# Reshaping a nanobody against ArdR

A tryptophan on one of the strands of ArdR, an antirestriction protein from Marinobacter, was the landmark of this binding site: several residues of the starting nanobody converged on it.

Target sequence: MNDHTNCIRLAQAWRDDRPQLAGTGFVVVCNDQSCGWINMIRNPECWAPGCIAVGTNGDLWQAMGGNDYDGAARWERITHTTENDQ

Starting nanobody: QVQLQESGGGLVQAGGSLRLSCAASGRAANRLSVGWFRQAPGKEREFVTAIGVFDGSTNYADSVKGRFTISRDNAKNTAYLQMNSLKPEDTAVYYCAGQHNDDIDDELLYFYWGQGTQVTVSS

Predicted complex (target, then binder):
């Protein structure tokens, strides 16, 4: 089961406390906690595999590959069920 | 989770020096930009200095340039703030903070925060 609802909820809670950033960028959620904000999808190696970057319009990306020490190898967009993307 | 722990605060005479440490532990603790912030009584928390995760670039608030130096020991996941030529106006609670990006000046982008350590500079 995808747990995207929880990531979206956590990202929104973070944004609610920081109105200066509320309409932009991606909140990165790791292990069920907000752990960063990035202005654009980049630098996957900063994040552990499995982290979710949560955009403002349902735009979700997951850190994939790599390992916990080196960080993730890439970001992969999580597409809606009608859209498959690598 | 990254956890941050400050140490090294205390009481010092004006003109003296202190060295603060910020030890990081937990998942991804090896990939942090580290910043130091301070809050004096009755004032807003303000940026002091930070060191970036990717290239080790640094930035300093104008009020501390030439007196404070930030450094990092990557083997220990620990950042240091060397504070020299201390003045009474440096008295504050000093917080270390961490983030995974290199936009090092923006307090809003630091997600991990230590509990703070008191620095008191007497005249």
């Amino acid at each position: 089961m995808n747990d995207h609802t929880n990531c979206i909820r956590l990202a929104q809670a973070w944004r609610d406390d920081r109105p200066q950033l509320a309409g932009t960028g991606f909140v990165v959620v790791c292990n069920d906690q907000s752990c960063g904000w990035i202005n654009m999808i980049r630098n996957p190696e900063c994040w552990a595999p499995g982290c979710i970057a949560v955009g403002t319009n349902g735009d979700l990306w997951q850190a994939m590959g790599g390992n916990d020490y080196d960080g993730a190898a890439r970001w992969e967009r999580i597409t809606h069920t009608t859209e498959n993307d690598q | 989770q990254v956890q941050l722990q400050e140490s090294g605060g205390g009481l010092v005479q004006a003109g003296g020096s202190l060295r603060l440490s910020c030890a990081a532990s937990g998942r991804a603790a090896n990939r942090l930009s580290v910043g130091w912030f301070r809050q004096a009584p009755g004032k807003e928390r303000e940026f002091v200095t930070a060191i970036g995760v990717f290239d080790g670039s640094t930035n300093y608030a104008d009020s501390v340039k030439g007196r404070f130096t930030i450094s990092r020991d990557n083997a220990k996941n620990t950042a240091y703030l060397q504070m020299n030529s201390l003045k009474p106006e440096d008295t504050a609670v000093y917080y270390c903070a961490g983030q995974h990006n290199d936009d090092i000046d923006d307090e809003l982008l630091y997600f991990y925060w230590g509990q703070g350590t008191q620095v008191t500079v007497s005249s």

All structures and binding effects described here were computed, and none has been tested experimentally. Residues are numbered sequentially along each chain, without an antibody numbering scheme.

The nanobody's CDR3 loop covered that tryptophan, target Trp37, and the strand leading to it. CDR1 met the target loop around Asp68 and Tyr69, while CDR2 touched target Cys46. Every trial mutated the nanobody, starting from the best design so far.

## Trial 1: Asn101

Asparagine 101 to aspartate changed a CDR3 residue that hydrogen-bonded to the backbone of target Trp37. The mutation was expected to leave binding about as it was, and was not kept. Aspartate formed a salt bridge with target Arg42 instead, apparently trading one polar contact for another of similar worth.

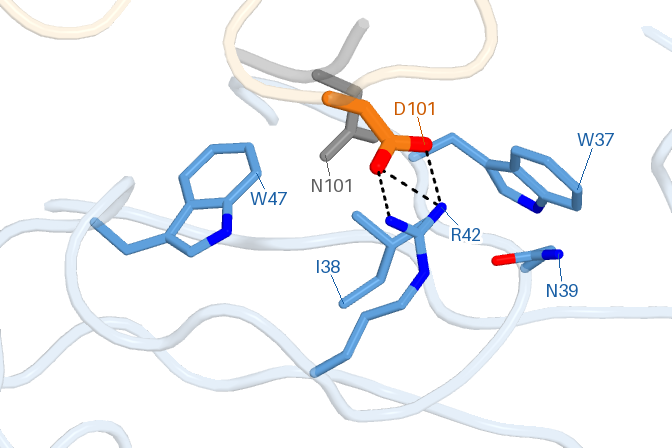
Asparagine 101 to aspartate near target Trp37 and Arg42, with the old side chain gray, the new one orange and target residues blue. These views use one predicted model apiece and draw its polar contacts as dashes; the text goes by what most predictions agree on, which may be fewer bonds.

## Trial 2: Arg31 and Asp102

Arginine 31 to serine was paired with aspartate 102 to threonine. Arg31, in CDR1, hydrogen-bonded to the backbone of target Glu45, Asp68 and Tyr69, while Asp102, in CDR3, grazed target Arg42.

The pair was expected to weaken the complex and was dropped. No reliable pose emerged. Serine is probably too short to span those backbone groups, although the threonine may also have contributed.

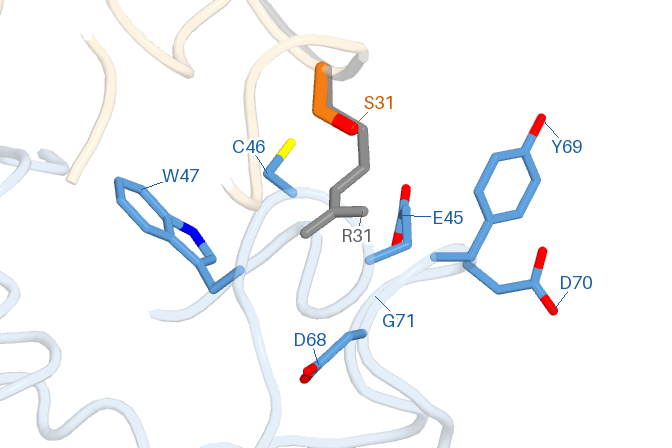
Arginine 31 to serine, overlaid on the earlier pose near target Glu45, Asp68 and Tyr69.

## Trial 3: Phe54 and Phe111

Phenylalanine 54 to histidine came with phenylalanine 111 to asparagine. Phe54, in CDR2, rested on target Cys46. Phe111, in CDR3, lay against target Trp14 and the strand from Ser34 to Trp37.

I'd call this pair a predicted loser, and it was discarded. Its placement was uncertain. Both replacements were more polar, and a small amide would plausibly cover the strand poorly.

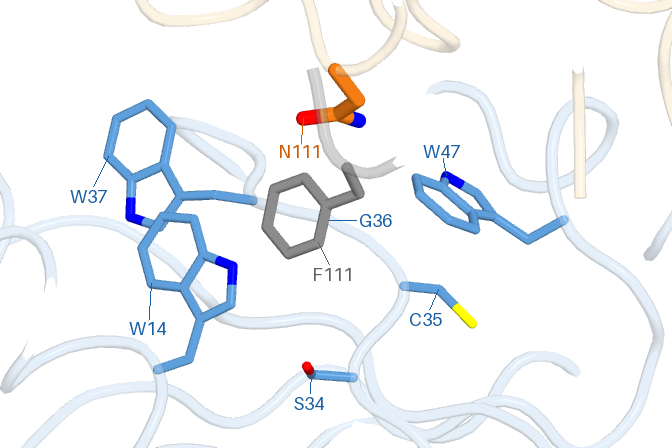
Phenylalanine 111 to asparagine beside target Trp14, Cys35 and Trp37.

## Trial 4: Arg27 and Phe54

Arginine 27 to lysine was combined with phenylalanine 54 to methionine. Arg27, in CDR1, formed a salt bridge with target Asp68 and hydrogen bonds to target Asn31 and the Pro49 backbone. Phe54 touched target Cys46.

This variant was predicted to bind about as well as the best design so far, which stayed. Lysine lost the hydrogen bonds but packed against Asp68 and kept the salt bridge, suggesting that charge mattered more. Methionine only brushed target Asn43, Glu45 and Cys46.

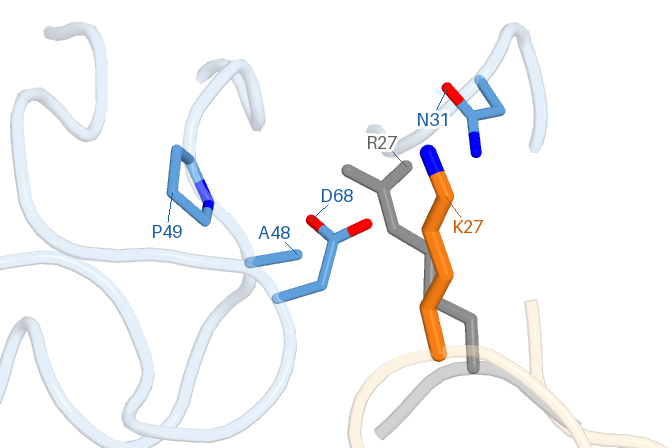
Arginine 27 to lysine near target Asn31, Pro49 and Asp68.

## Trial 5: Ala28 and Leu108

Alanine 28 to leucine accompanied leucine 108 to phenylalanine. Ala28, in CDR1, had no lasting target contact, and Leu108, in CDR3, leaned on target Gln20.

The pair was a predicted gain for binding, and both were carried forward. Leu28 nestled against target Trp47, Ala48, Tyr69 and Gly71, and its backbone hydrogen-bonded to that of Asp68. Phe108 met target Trp14 and Leu21. The added hydrophobic burial probably outweighed the loss of the nanobody's Arg31 bonds to target Asp68 and Tyr69.

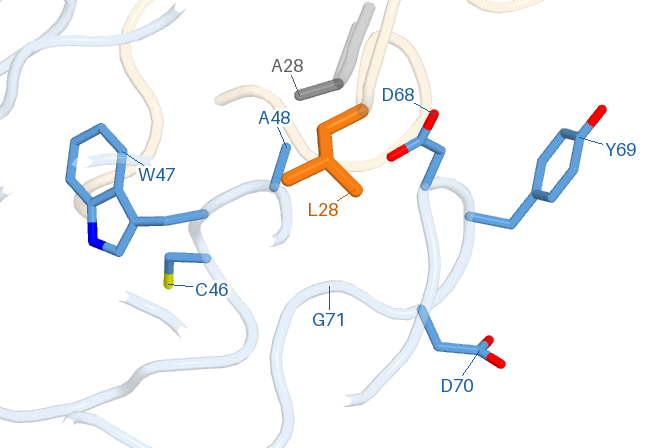
Alanine 28 to leucine among target Trp47, Ala48, Tyr69 and Gly71.

## Trial 6: Leu28 and Leu109

Leucine 28 to methionine was tried with leucine 109 to glutamine. Leu28 sat between target Trp47 and Tyr69, and Leu109, in CDR3, lay on target Trp37.

In the model, the pair appeared to impair binding, so it was set aside. No dependable pose was found. Flexible methionine may have fitted less snugly, or polar glutamine may have suited the tryptophan poorly.

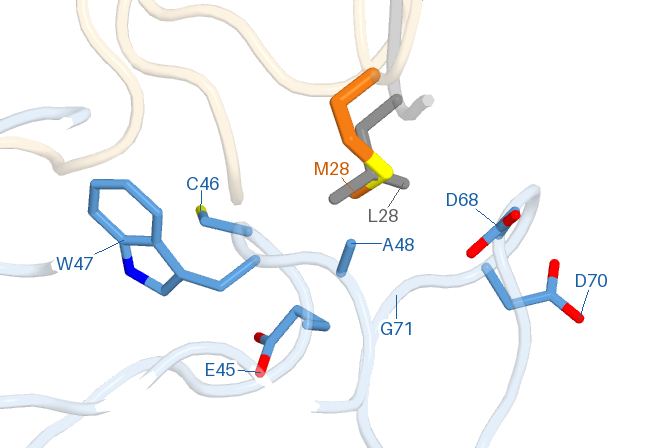
Leucine 28 to methionine near target Trp47, Ala48 and Asp68.

## Trial 7: Arg27

Arginine 27 to tyrosine replaced the residue that paired with target Asp68 and hydrogen-bonded to target Asn31 and Pro49. It was expected to weaken binding and was rejected. The pose was unresolved, but tyrosine cannot make the salt bridge that lysine had preserved, a likely reason for the difference.

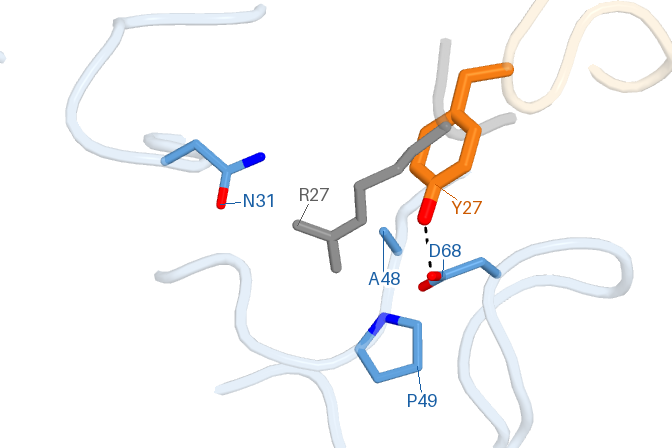
Arginine 27 to tyrosine near target Asn31, Pro49 and Asp68.

## Trial 8: Phe108

Phenylalanine 108 to tyrosine added a hydroxyl to the ring lying against target Trp14 and Leu21. It was expected to leave the complex about as stable, and phenylalanine stayed. Tyrosine held on to Leu21 but not Trp14, and its hydroxyl found no partner. Either ring seemed acceptable here.

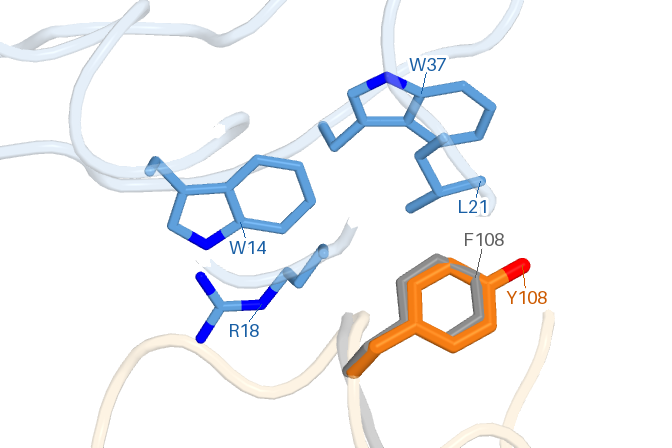
Phenylalanine 108 to tyrosine beside target Trp14 and Leu21.

## Trial 9: Asp55

Aspartate 55 to serine altered a CDR2 residue with no persistent target contact. I'd call it a predicted winner, and it joined the best design so far.

Serine made no steady contact either, although the nanobody's Arg31 now packed against target Asp70. The contacts hardly explain the gain, which may have come from a change in charge or loop shape.

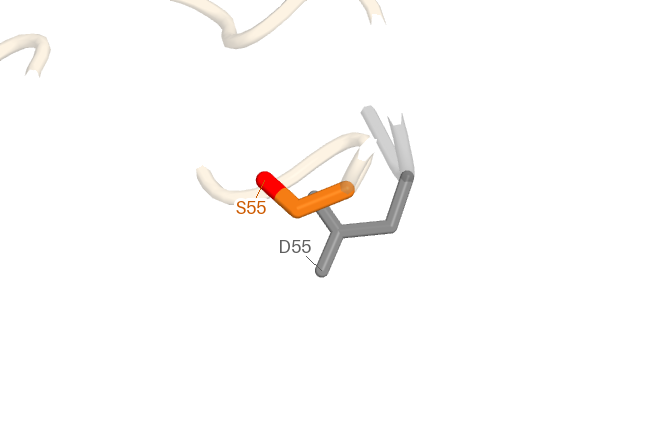
Aspartate 55 to serine, with no target residue close enough to draw.

## Trial 10: Asn101

Asparagine 101 to leucine removed the side chain that hydrogen-bonded to the backbone of target Trp37. This variant was predicted to be a stronger binder than the best design so far, and replaced it.

Leucine packed against target Ile38 and Trp47, and the nanobody's Arg27 gained contact with target Ala48. Covering this hydrophobic patch was apparently worth more than the polar contacts of asparagine or aspartate.

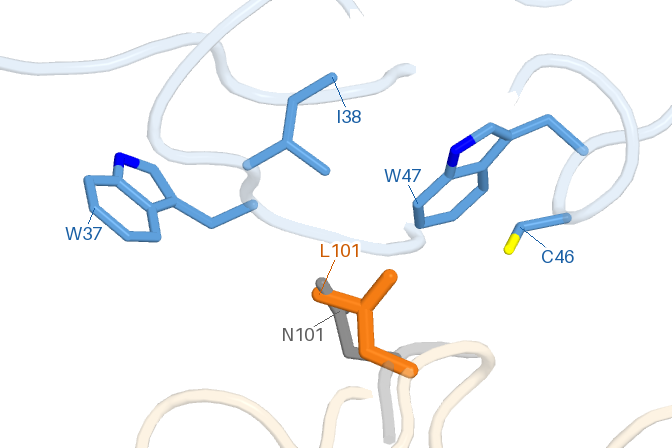
Asparagine 101 to leucine beside target Trp37, Ile38 and Trp47.

## Trial 11: Leu101 and Phe108

Leucine 101 to aspartate was joined by phenylalanine 108 to leucine. Leu101 covered target Ile38 and Trp47, while Phe108 now touched target Trp14, Leu21 and Trp37.

Together they were a large predicted loss for binding, and neither was kept. Asp101 again paired with target Arg42, and Leu108 lay against target Arg18, Gln20 and Leu21. The salt bridge probably could not repay the packing lost on the tryptophans.

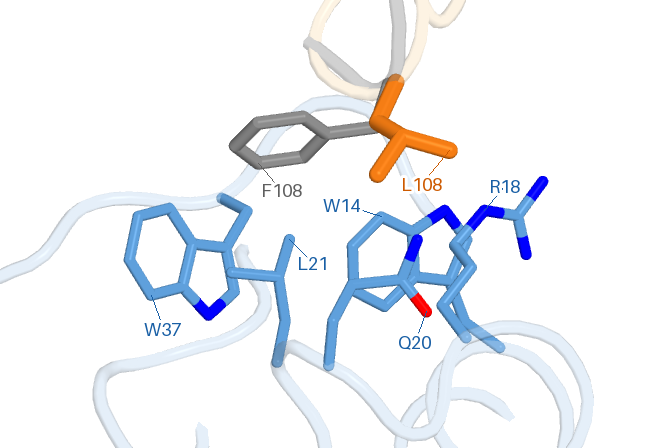
Phenylalanine 108 to leucine among target Trp14, Arg18, Gln20, Leu21 and Trp37.

## Trial 12: Leu101 and Phe111

Leucine 101 to tyrosine was paired with phenylalanine 111 to valine. Leu101 touched target Ile38 and Trp47, and Phe111 spanned target Trp14 and the Ser34 to Trp37 strand.

The pair appeared to impair modelled binding severely and was dropped. With no trustworthy pose, the cause was open: tyrosine may have crowded its patch, or valine left the strand uncovered.

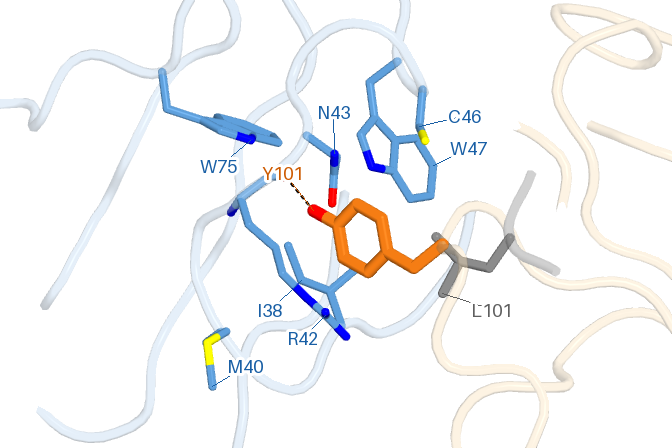
Leucine 101 to tyrosine near target Ile38, Arg42 and Trp47.

## Trial 13: Val53 and Phe54

Valine 53 to glycine and phenylalanine 54 to leucine changed neighbors in CDR2. Val53 had no regular target contact, and Phe54 rested on target Cys46. The pair was expected to improve binding, and both were carried forward.

Gly53 stayed clear of the target, and Leu54 only skimmed Cys46. Elsewhere in the nanobody, Leu101 took over contact with Cys46 from His100, while Arg31 packed against target Glu45 and hydrogen-bonded to the target's Asp70 backbone. A slimmer CDR2 may have let the other loops settle.

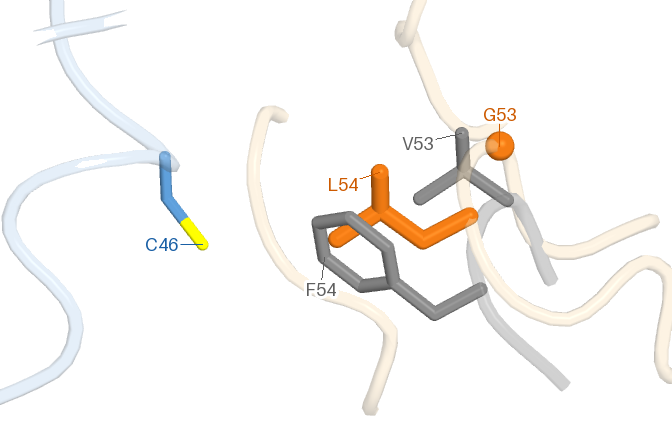
Valine 53 to glycine and phenylalanine 54 to leucine, shown with target Cys46.

## Trial 14: Phe111 and Tyr112

Phenylalanine 111 to leucine came with tyrosine 112 to phenylalanine. Phe111 lay along the target strand ending at Trp37, and its CDR3 neighbor Tyr112 touched target Cys35.

These mutations were expected to weaken the complex greatly and were discarded. The pose was uncertain. Both kept a hydrophobic side chain, so the flat ring at 111 or the hydroxyl at 112 may have mattered.

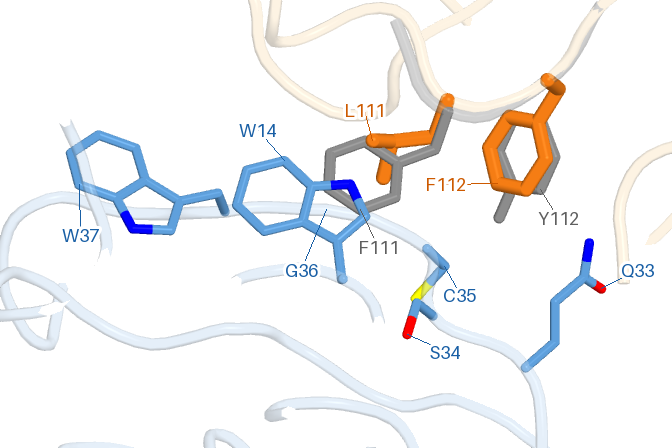
Phenylalanine 111 to leucine and tyrosine 112 to phenylalanine, overlaid on the earlier pose near target Cys35 and Trp37.

## Trial 15: Arg27 and Phe111

Arginine 27 to tyrosine was combined with phenylalanine 111 to leucine. Arg27 contacted target Ala48, Pro49 and Asp68, and Phe111 met target Trp14 and the strand.

I'd call this a heavy predicted loser, and it was not kept. It had no reliable placement. Tyrosine alone had been unfavorable in an earlier design, and losing the ring at 111 probably added to the cost.

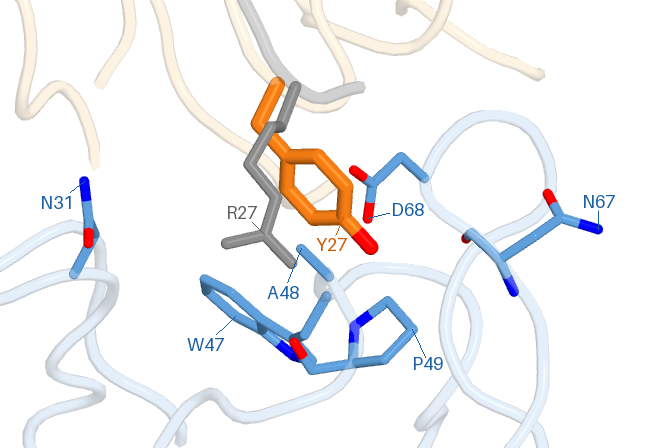
Arginine 27 to tyrosine, overlaid on the earlier pose near target Ala48, Pro49 and Asp68.

## Trial 16: Arg27 and His100

Arginine 27 to tryptophan accompanied histidine 100 to phenylalanine. Arg27 supplied the salt bridge to target Asp68, and His100, in CDR3, leaned on target Trp47.

This variant was predicted to bind far more weakly than the best design so far and was rejected. No convincing pose emerged. Losing the positive charge at 27 was again a plausible cause, though the effect at 100 could not be separated.

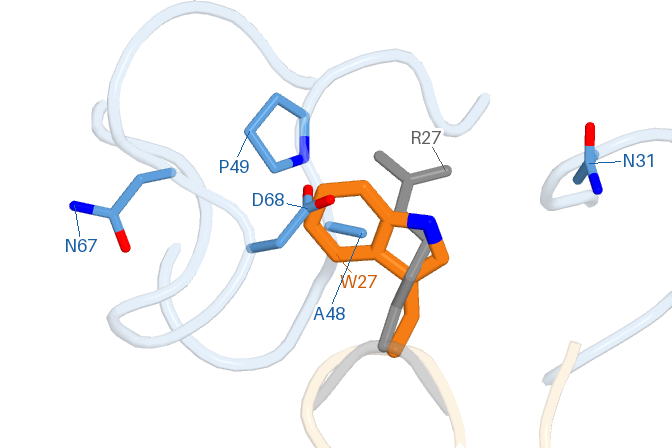
Arginine 27 to tryptophan, overlaid on the earlier pose near target Pro49 and Asp68.

## Trial 17: Phe111 and Tyr112

Phenylalanine 111 to leucine was tried with tyrosine 112 to arginine. The two original rings covered the target strand around Cys35, with Phe111 also reaching target Trp14.

The pair was a large predicted loss for binding and was set aside. The pose remained doubtful, but neither replacement offered an aromatic face, which this strand seemed to favor.

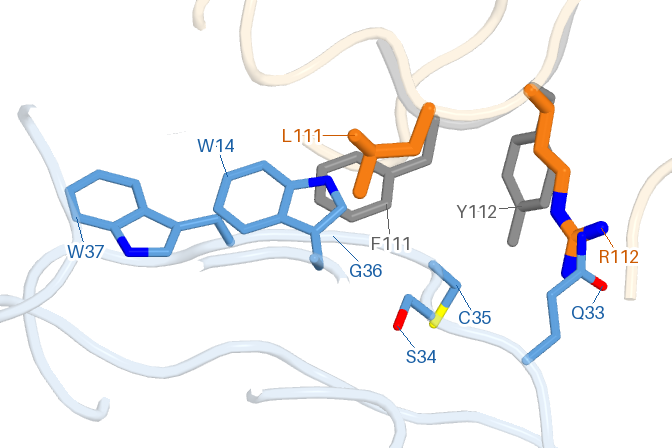
Phenylalanine 111 to leucine and tyrosine 112 to arginine, overlaid on the earlier pose near target Trp14, Cys35 and Trp37.

## Trial 18: Leu28 and Leu101

Leucine 28 to alanine and leucine 101 to asparagine restored two starting residues. Both leucines touched target Trp47, with Leu28 also against target Tyr69 and Leu101 against target Ile38 and Cys46. The reversions appeared to impair predicted binding, so the leucines stayed.

Ala28 merely grazed target Asp68, and Asn101 regained its bond to the target's Trp37 backbone. The nanobody's Arg31 bonded to target Asp68 and Tyr69 again, in place of Asp70. These hydrogen bonds apparently did not make up for the lost hydrophobic packing.

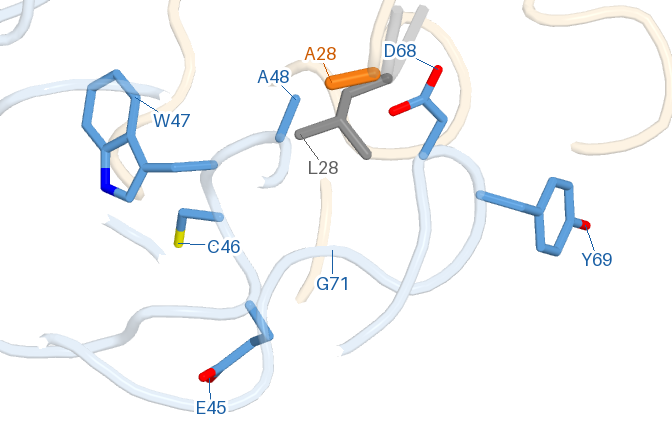
Leucine 28 to alanine near target Trp47, Asp68 and Tyr69.

## Trial 19: Tyr112

Tyrosine 112 to leucine replaced the ring resting on target Cys35. It was expected to weaken binding greatly and was dropped. No dependable pose was obtained. That modest contact hardly explains so large an effect, and tyrosine may also have supported the shape of CDR3.

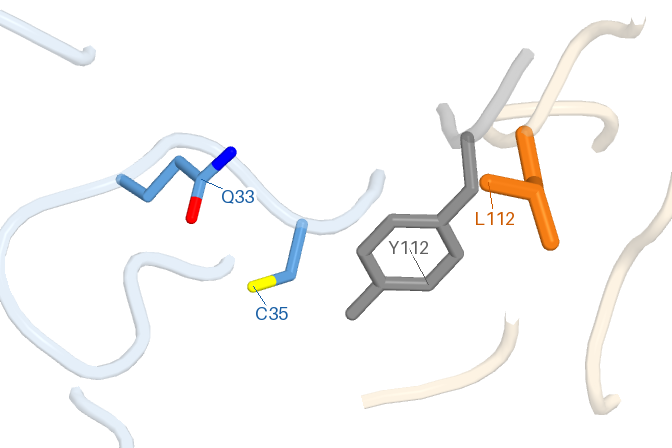
Tyrosine 112 to leucine near target Gln33 and Cys35.

## The resulting design

The overall best came from trial 13 and carried the new residues Leu28, Gly53, Leu54, Ser55, Leu101 and Phe108. It was predicted to bind far better than the starting nanobody, with moderate confidence in the modelled interface.

Final nanobody: QVQLQESGGGLVQAGGSLRLSCAASGRLANRLSVGWFRQAPGKEREFVTAIGGLSGSTNYADSVKGRFTISRDNAKNTAYLQMNSLKPEDTAVYYCAGQHLDDIDDEFLYFYWGQGTQVTVSS

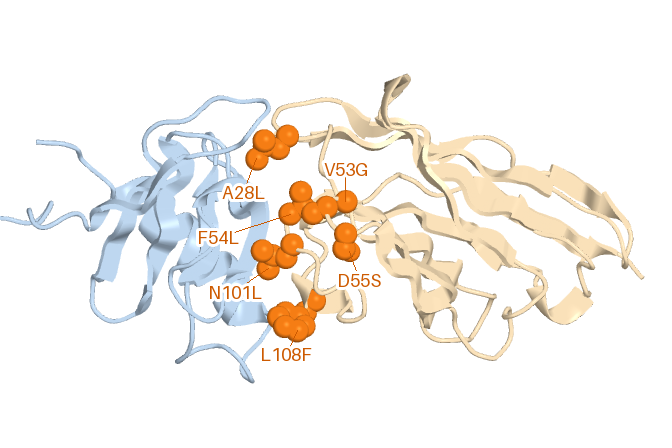
The final complex, with the target pale blue, the nanobody pale orange and side chains that differ from the start as orange spheres.

## What ArdR wants from a binder

The predictions favored hydrophobic cover for the target's tryptophans. Leucines at binder positions 28 and 101 shared target Trp47, while an aromatic ring at 108 suited the patch around target Trp14, Leu21 and Trp37. Along the strand, they favored keeping binder Phe111 and Tyr112, although only Tyr112 was tested alone.

Near the target's acidic residues, they favored a long positive side chain at binder position 27, facing Asp68, and probably Arg31 for backbone hydrogen bonds. CDR2 did well with smaller, uncharged residues, perhaps indirectly.

The models argued against aromatics at 27, non-aromatic residues at 111 or 112, and giving up hydrophobic packing at 101 for a hydrogen bond or salt bridge.